The target is proteasome assembly chaperone 4, which helps build the proteasome core. The site is a largely hydrophobic surface of strands and neighbouring loops, with some polar side chains among them.

Target sequence: MLSEATTPRFQVHTFSHLFLSQQIHFQLTILQDSVFIWIGSEGNEILGNLAIAMPSPLRNNSSTSSSSGTTVLSNDVDETSKQLGQRLATKFNKQFFVSINLPPSTDQMMLSFVEKKVLAIIKGFFS

The starting design is a three-helix minibinder of 64 residues: SLPIEEQFEQFFDEAEERYKNDPEILAYVRQRRSMVRQIFGSGKPISEEALRRLLDFVRQLFGN

Structure prediction before any mutation:
Amino acid sequence: MLSEATTPRFQVHTFSHLFLSQQIHFQLTILQDSVFIWIGSEGNEILGNLAIAMPSPLRNNSSTSSSSGTTVLSNDVDETSKQLGQRLATKFNKQFFVSINLPPSTDQMMLSFVEKKVLAIIKGFFS
Amino acid sequence: SLPIEEQFEQFFDEAEERYKNDPEILAYVRQRRSMVRQIFGSGKPISEEALRRLLDFVRQLFGN
């Protein structure tokens, strides 16, 4: 008997990609209206950053699309989790929890790689 | 009603008991519990709305 015919309580999907000898792991937990994204180094299960982003409704005289976001946990001043979450919430019209936990040596090339992979992964789940 | 931090602790006590015999789910419950404890242990102010959204998320994830 298969229980896949009913929506499971949660779906967890894990992906791994190598960037310049740095193994990067992606864990997505998908609910009907929310996605939780954890990104980190292999073997590092800590949660050092977390941001929440929501698509914002249109307001009078505001731009056509927007999102809001807030940081709830941060080990540093980096706003990367919040910025990625805001872009994802706007693009997919869903709530996103984003936790990016990468080494201190992470540069903009690695961050761009990570964002590109996250977008590709999420597009694979939502059309 | 209970303070939001106590609501999280009560929720996770119940979730760990509910899933005590399912090690795969229990591991996820404990991972999320650790995350919440880090948030409250950080000492940084956090919006009540953000905490409510996080509580709703874990309730949807692990049931009630």
């Amino acid at each position: 008997m298969l229980s896949e015919a009913t929506t499971p309580r949660f779906q967890v999907h894990t992906f791994s990609h190598l960037f310049l000898s740095q193994q990067i792991h992606f864990q997505l937990t998908i609910l009907q209206d929310s996605v939780f994204i954890w990104i980190g180094s292999e073997g590092n299960e800590i949660l050092g950053n977390l941001a929440i982003a929501m698509p914002s409704p249109l307001r009078n005289n505001s731009s056509t699309s927007s999102s809001s976001g807030t940081t709830v946990l941060s080990n540093d001043v980096d706003e990367t989790s919040k910025q990625l979450g805001q872009r994802l919430a706007t693009k997919f019209n869903k709530q996103f929890f984003v936790s990016i936990n990468l080494p201190p040596s992470t540069d903009q090339m690695m961050l761009s790689f990570v964002e590109k992979k996250v977008l590709a992964i999420i597009k694979g789940f939502f059309s | 009603s209970l303070p939001i931090e106590e609501q999280f602790e009560q929720f996770f006590d119940e979730a760990e008991e509910r899933y005590k015999n399912d090690p795969e789910i229990l591991a996820y419950v404990r991972q999320r519990r650790s995350m919440v404890r880090q948030i409250f242990g950080s000492g940084k102010p956090i919006s009540e709305e953000a905490l409510r959204r996080l509580l709703d998320f874990v309730r949807q994830l692990f049931g009630n």

It meets the target mainly through helices 2 and 3. All structures and binding effects here are computational predictions, with no experimental measurement behind them. Each round mutates the current lead, initially the starting design, and a mutation is carried forward only if it scores above that lead.

The first round makes R53Y in helix 3, where the arginine lies against target M54 and hydrogen-bonds to target Q95. The variant scores far below the current lead. It cannot be placed reliably, but a rigid ring may be a poor substitute for arginine's flexible reach.

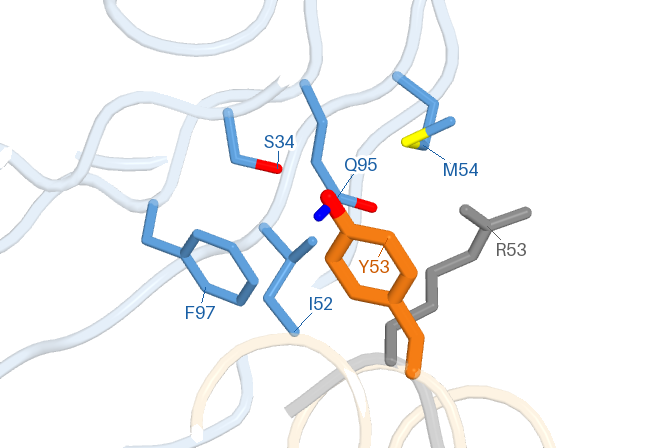
R53Y overlaid on the earlier pose near target M54 and Q95, with the old side chain gray, the new one orange and target residues blue. Dashes in these pictures mark polar contacts in a single prediction; the discussion ignores those that don't recur across predictions.

F62R replaces a helix 3 phenylalanine that rests on target F10 and hydrogen-bonds through its backbone to target R9. The predicted effect is strongly negative. No dependable pose emerges; plausibly, the mutation sacrifices aromatic packing while bringing like charges together.

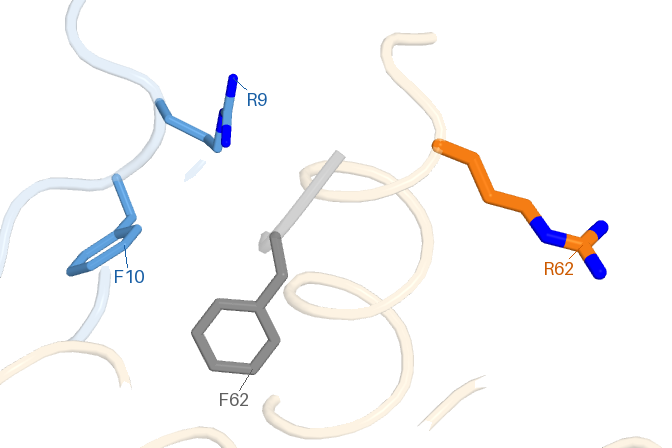
F62R overlaid on the earlier pose, beside target R9 and F10.

Binder L54, also in helix 3, contacts target F97. With L54Y, the design scores below the current lead. Its placement is uncertain, though tyrosine may be too large or polar for this hydrophobic spot.

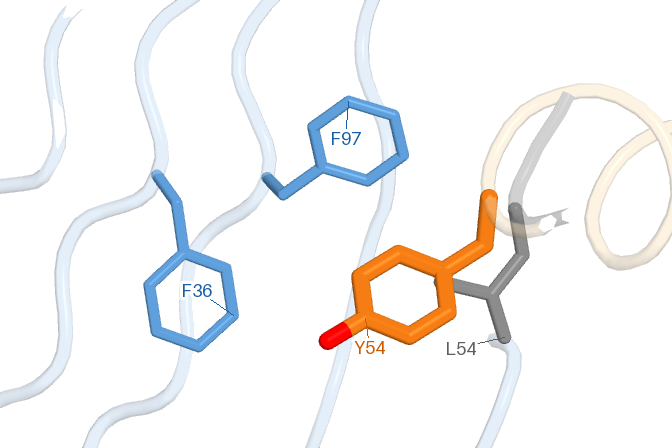
L54Y with target F36 and F97.

Q31G removes a helix 2 side chain that only grazes target Q27. The variant scores about level with the current lead and is not kept. Glycine just brushes target L47, suggesting that this position contributes little direct contact.

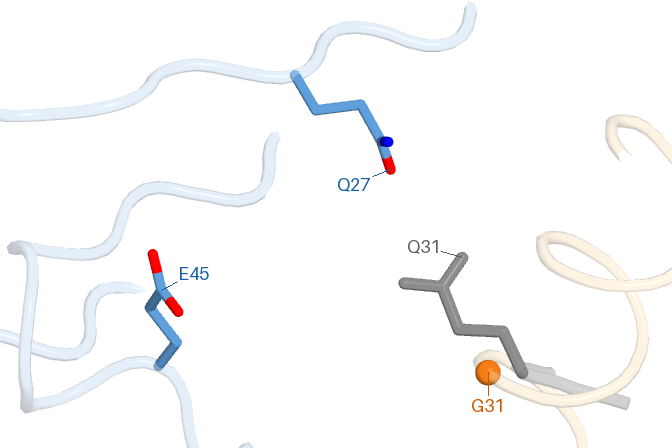
Q31G with target Q27 and E45.

Further along helix 2, Q38V replaces a glutamine that hydrogen-bonds to the backbone of target L47. Here the predicted effect is negative. Valine cannot form that bond, and its faint contact with target L47 and L73 probably fails to compensate.

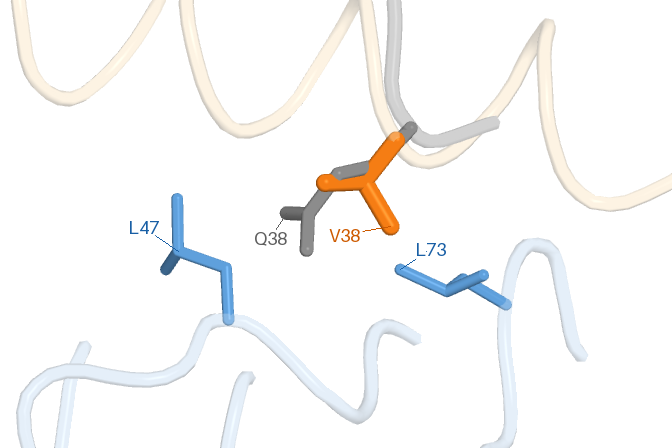
Q38V beside target L47 and L73.

Q10E adds a charge in helix 1, where the glutamine has no consistent target contact. The predicted effect is neutral, so the starting design stays. Glutamate also has no steady partner, which likely explains the indifference.

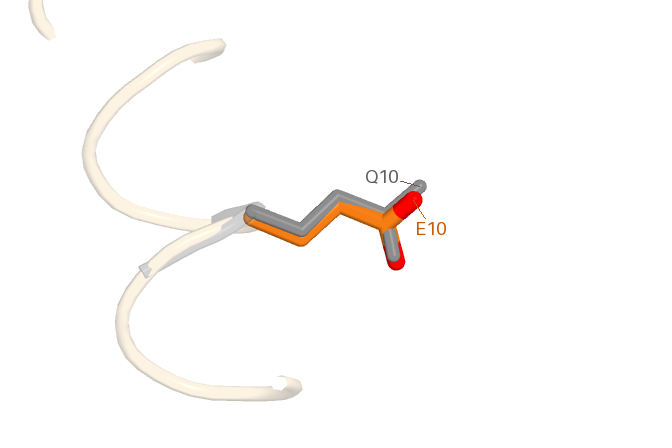
Q10E, with no target residue close enough to draw.

G63L alters the end of helix 3, where glycine lightly touches target R9. This variant scores far above the current lead and replaces it. Leucine makes no lasting target contact, but the pose shifts: binder R32 gains a hydrogen bond to target Q27, and binder R53 reaches target I52, while binder Y28 and F62 leave target F10. Leucine favours helices more than glycine does, so it may act indirectly by steadying the helix end.

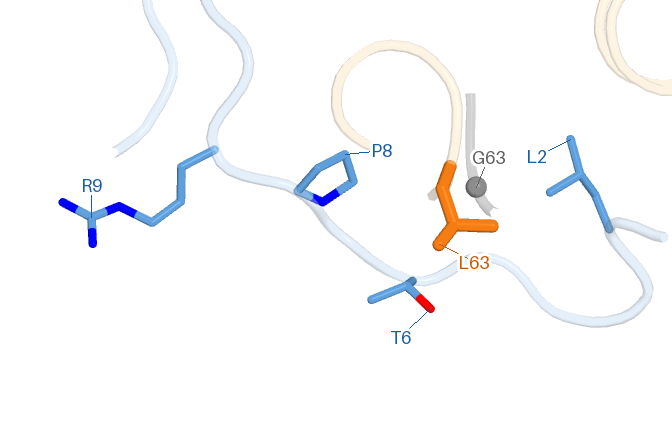
G63L with target L2, T6, P8 and R9.

With L63 in place, R32H changes a helix 2 arginine that hydrogen-bonds to target Q27 and T29 and lies against target F36. The result scores far below the current lead. Histidine holds none of these contacts, probably because it is too short, and binder Q60 also loses target L31.

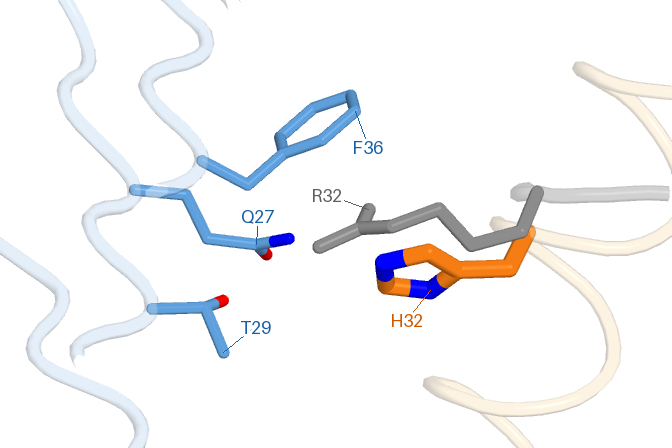
R32H with target Q27, T29 and F36.

L61I exchanges a helix 3 leucine, resting on target T29, for its isomer. The predicted effect is large and negative. Isoleucine touches target F10 and T29, and binder F62 regains F10, but the shifted pose breaks the bond from binder R32 to target T29 and separates binder R53 from target I52. Branching nearer the backbone may change how the helix sits.

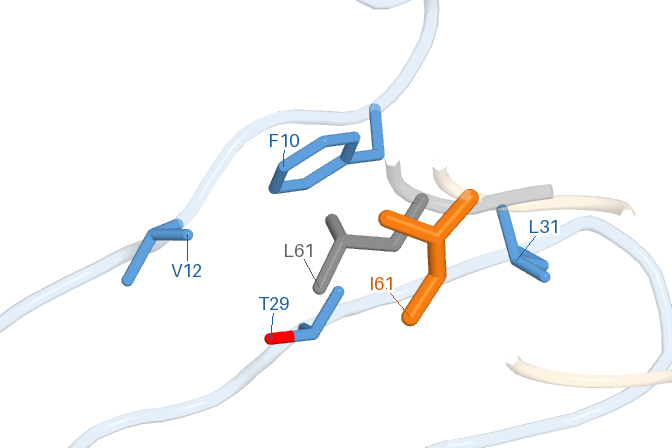
L61I among target F10, V12, T29 and L31.

R18D reverses a charge in helix 1, at a position without a regular target partner. It scores far below the current lead. Aspartate likewise makes no steady contact, yet target T29 loses binder R32 and L61 and bonds to binder Y28 instead. Local contacts do not explain this; a disturbance of the binder's own fold is possible.

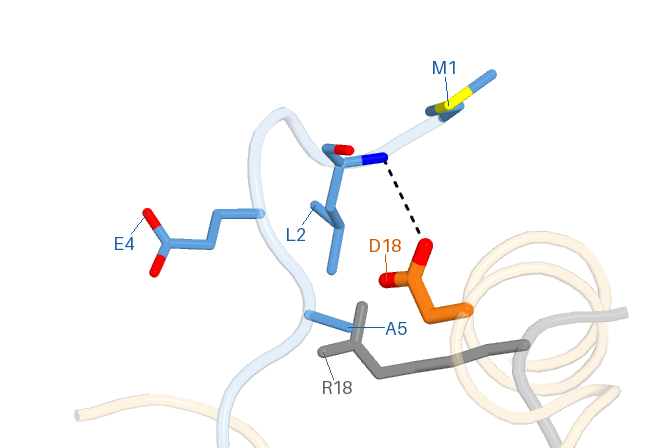
R18D with target M1, L2, E4 and A5.

R53L returns to the arginine that now lies across target I52, M54 and Q95 and hydrogen-bonds to the last of these. Its predicted effect is strongly negative. Leucine keeps I52 and M54 but loses Q95. As the pose moves, binder F57 leaves target T29, while binder Y28 and F62 meet target F10. Hydrophobic contact alone seems insufficient here.

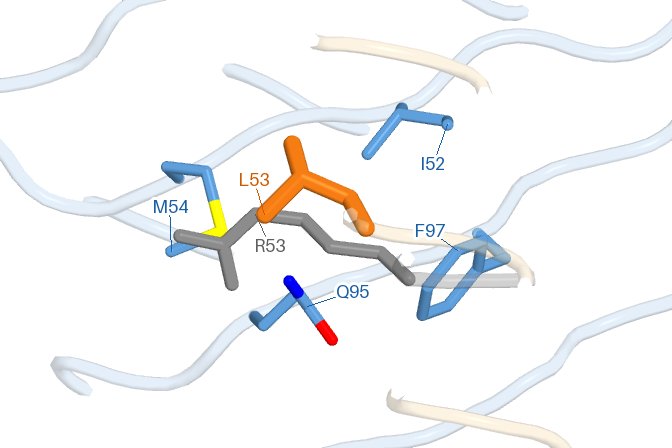
R53L with target I52, M54, Q95 and F97.

Q31E puts an acid in place of the binder glutamine that skims target Q27. The design scores below the current lead. Glutamate finds no stable partner, and in the altered pose binder R32 loses both hydrogen bonds, although binder F62 recovers target F10. Since glycine was tolerated earlier, the added charge is the likelier cause, perhaps by diverting the adjacent arginine.

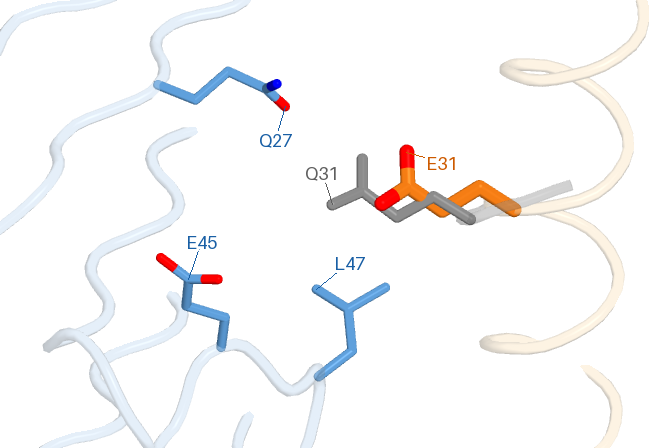
Q31E with target Q27, E45 and L47.

I25A shortens a helix 2 isoleucine that has no persistent target contact. The predicted effect is positive, and I25A/G63L becomes the current lead. Alanine sits against target R9 and F10, and binder Y19 and Y28 also close on F10. Binder Y28 gains a hydrogen bond to target T29, while binder R32 loses its bonds to target Q27 and T29. The smaller side chain probably lets the target loop settle closer.

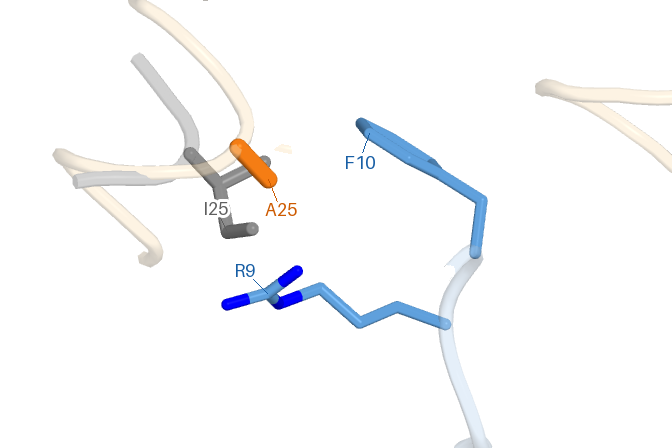
I25A beside target R9 and F10.

L61W enlarges the binder leucine now nestled among target F10, T29 and L31. This design scores far below the current lead. Tryptophan trades target L31 for V12, while binder Y28 loses target T29 and binder V29 loses target F10. The bulky ring appears to displace its neighbours; together with L61I, this suggests a need for leucine's particular shape.

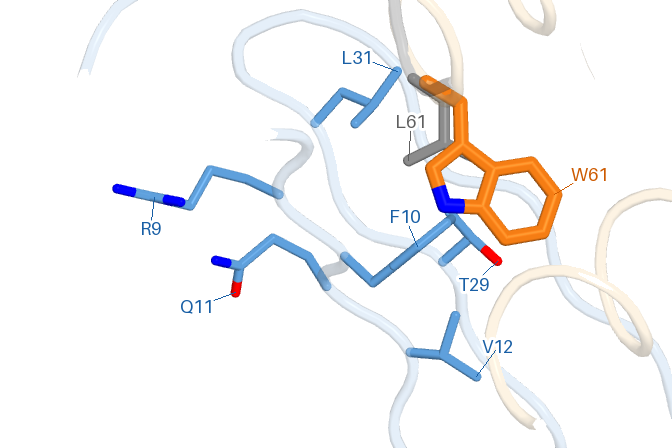
L61W among target F10, V12, T29 and L31.

Y28E replaces the helix 2 tyrosine that covers target F10, V12 and T29 and hydrogen-bonds to that threonine. The predicted effect is sharply negative. Glutamate retains only F10, and binder V29, R32 and M35 lose target F10, F36 and L50, respectively. Binder R32 regains its bond to target T29 and binder I46 meets target V72, but these apparently cannot replace the ring's packing.

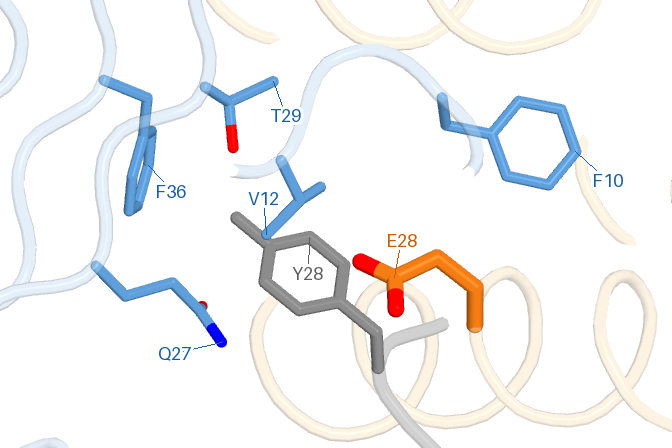
Y28E with target F10, V12, T29 and F36.

R53W substitutes tryptophan for the binder arginine that still spans target I52 and M54 and bonds to target Q95. The variant scores far below the current lead. Only the M54 contact survives. As with tyrosine and leucine, the likely deficit is a long, flexible chain ending in a hydrogen-bond donor.

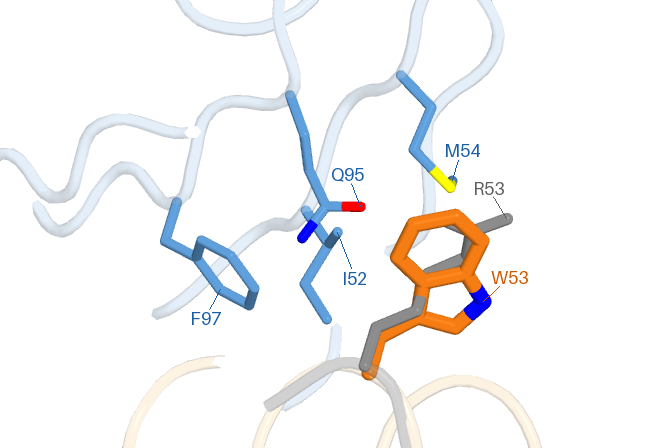
R53W with target I52, M54, Q95 and F97.

The best design overall is I25A/G63L, which scores far above the start and has a confidently predicted interface: SLPIEEQFEQFFDEAEERYKNDPEALAYVRQRRSMVRQIFGSGKPISEEALRRLLDFVRQLFLN

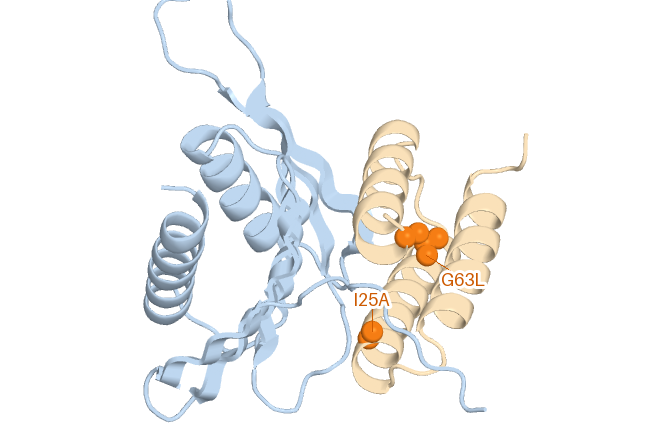
The final complex, with the target pale blue, the binder pale orange and the side chains changed by I25A/G63L as orange spheres.

The predictions favour a binder that covers the target's strands with closely fitted hydrophobic side chains. Binder F57 spans target L31, F36 and F97, while binder M35 and I39 cover the surface around target L47, L50, V72 and L73, although none of these three positions was varied. Among those tested, the preferences are leucine at binder positions 54 and 61, aromatic rings at 28 and 62, arginine at 32 and 53, and glutamine at 38. The hydrogen bond from binder R53 to target Q95 persists in the best design, whereas those from binder R32 and Q38 give way to packing alone.

At the target loop, the models favour a small residue at binder position 25, with neighbours gathered around target F10 and with binder D22 and E24 forming salt bridges to target R9. They also prefer leucine over glycine at binder position 63, despite its lack of steady contact. They disfavour bulky rings at binder positions 53, 54 and 61, leucine at 53, isoleucine at 61, arginine at 62, and acidic side chains at 18, 28 and 31.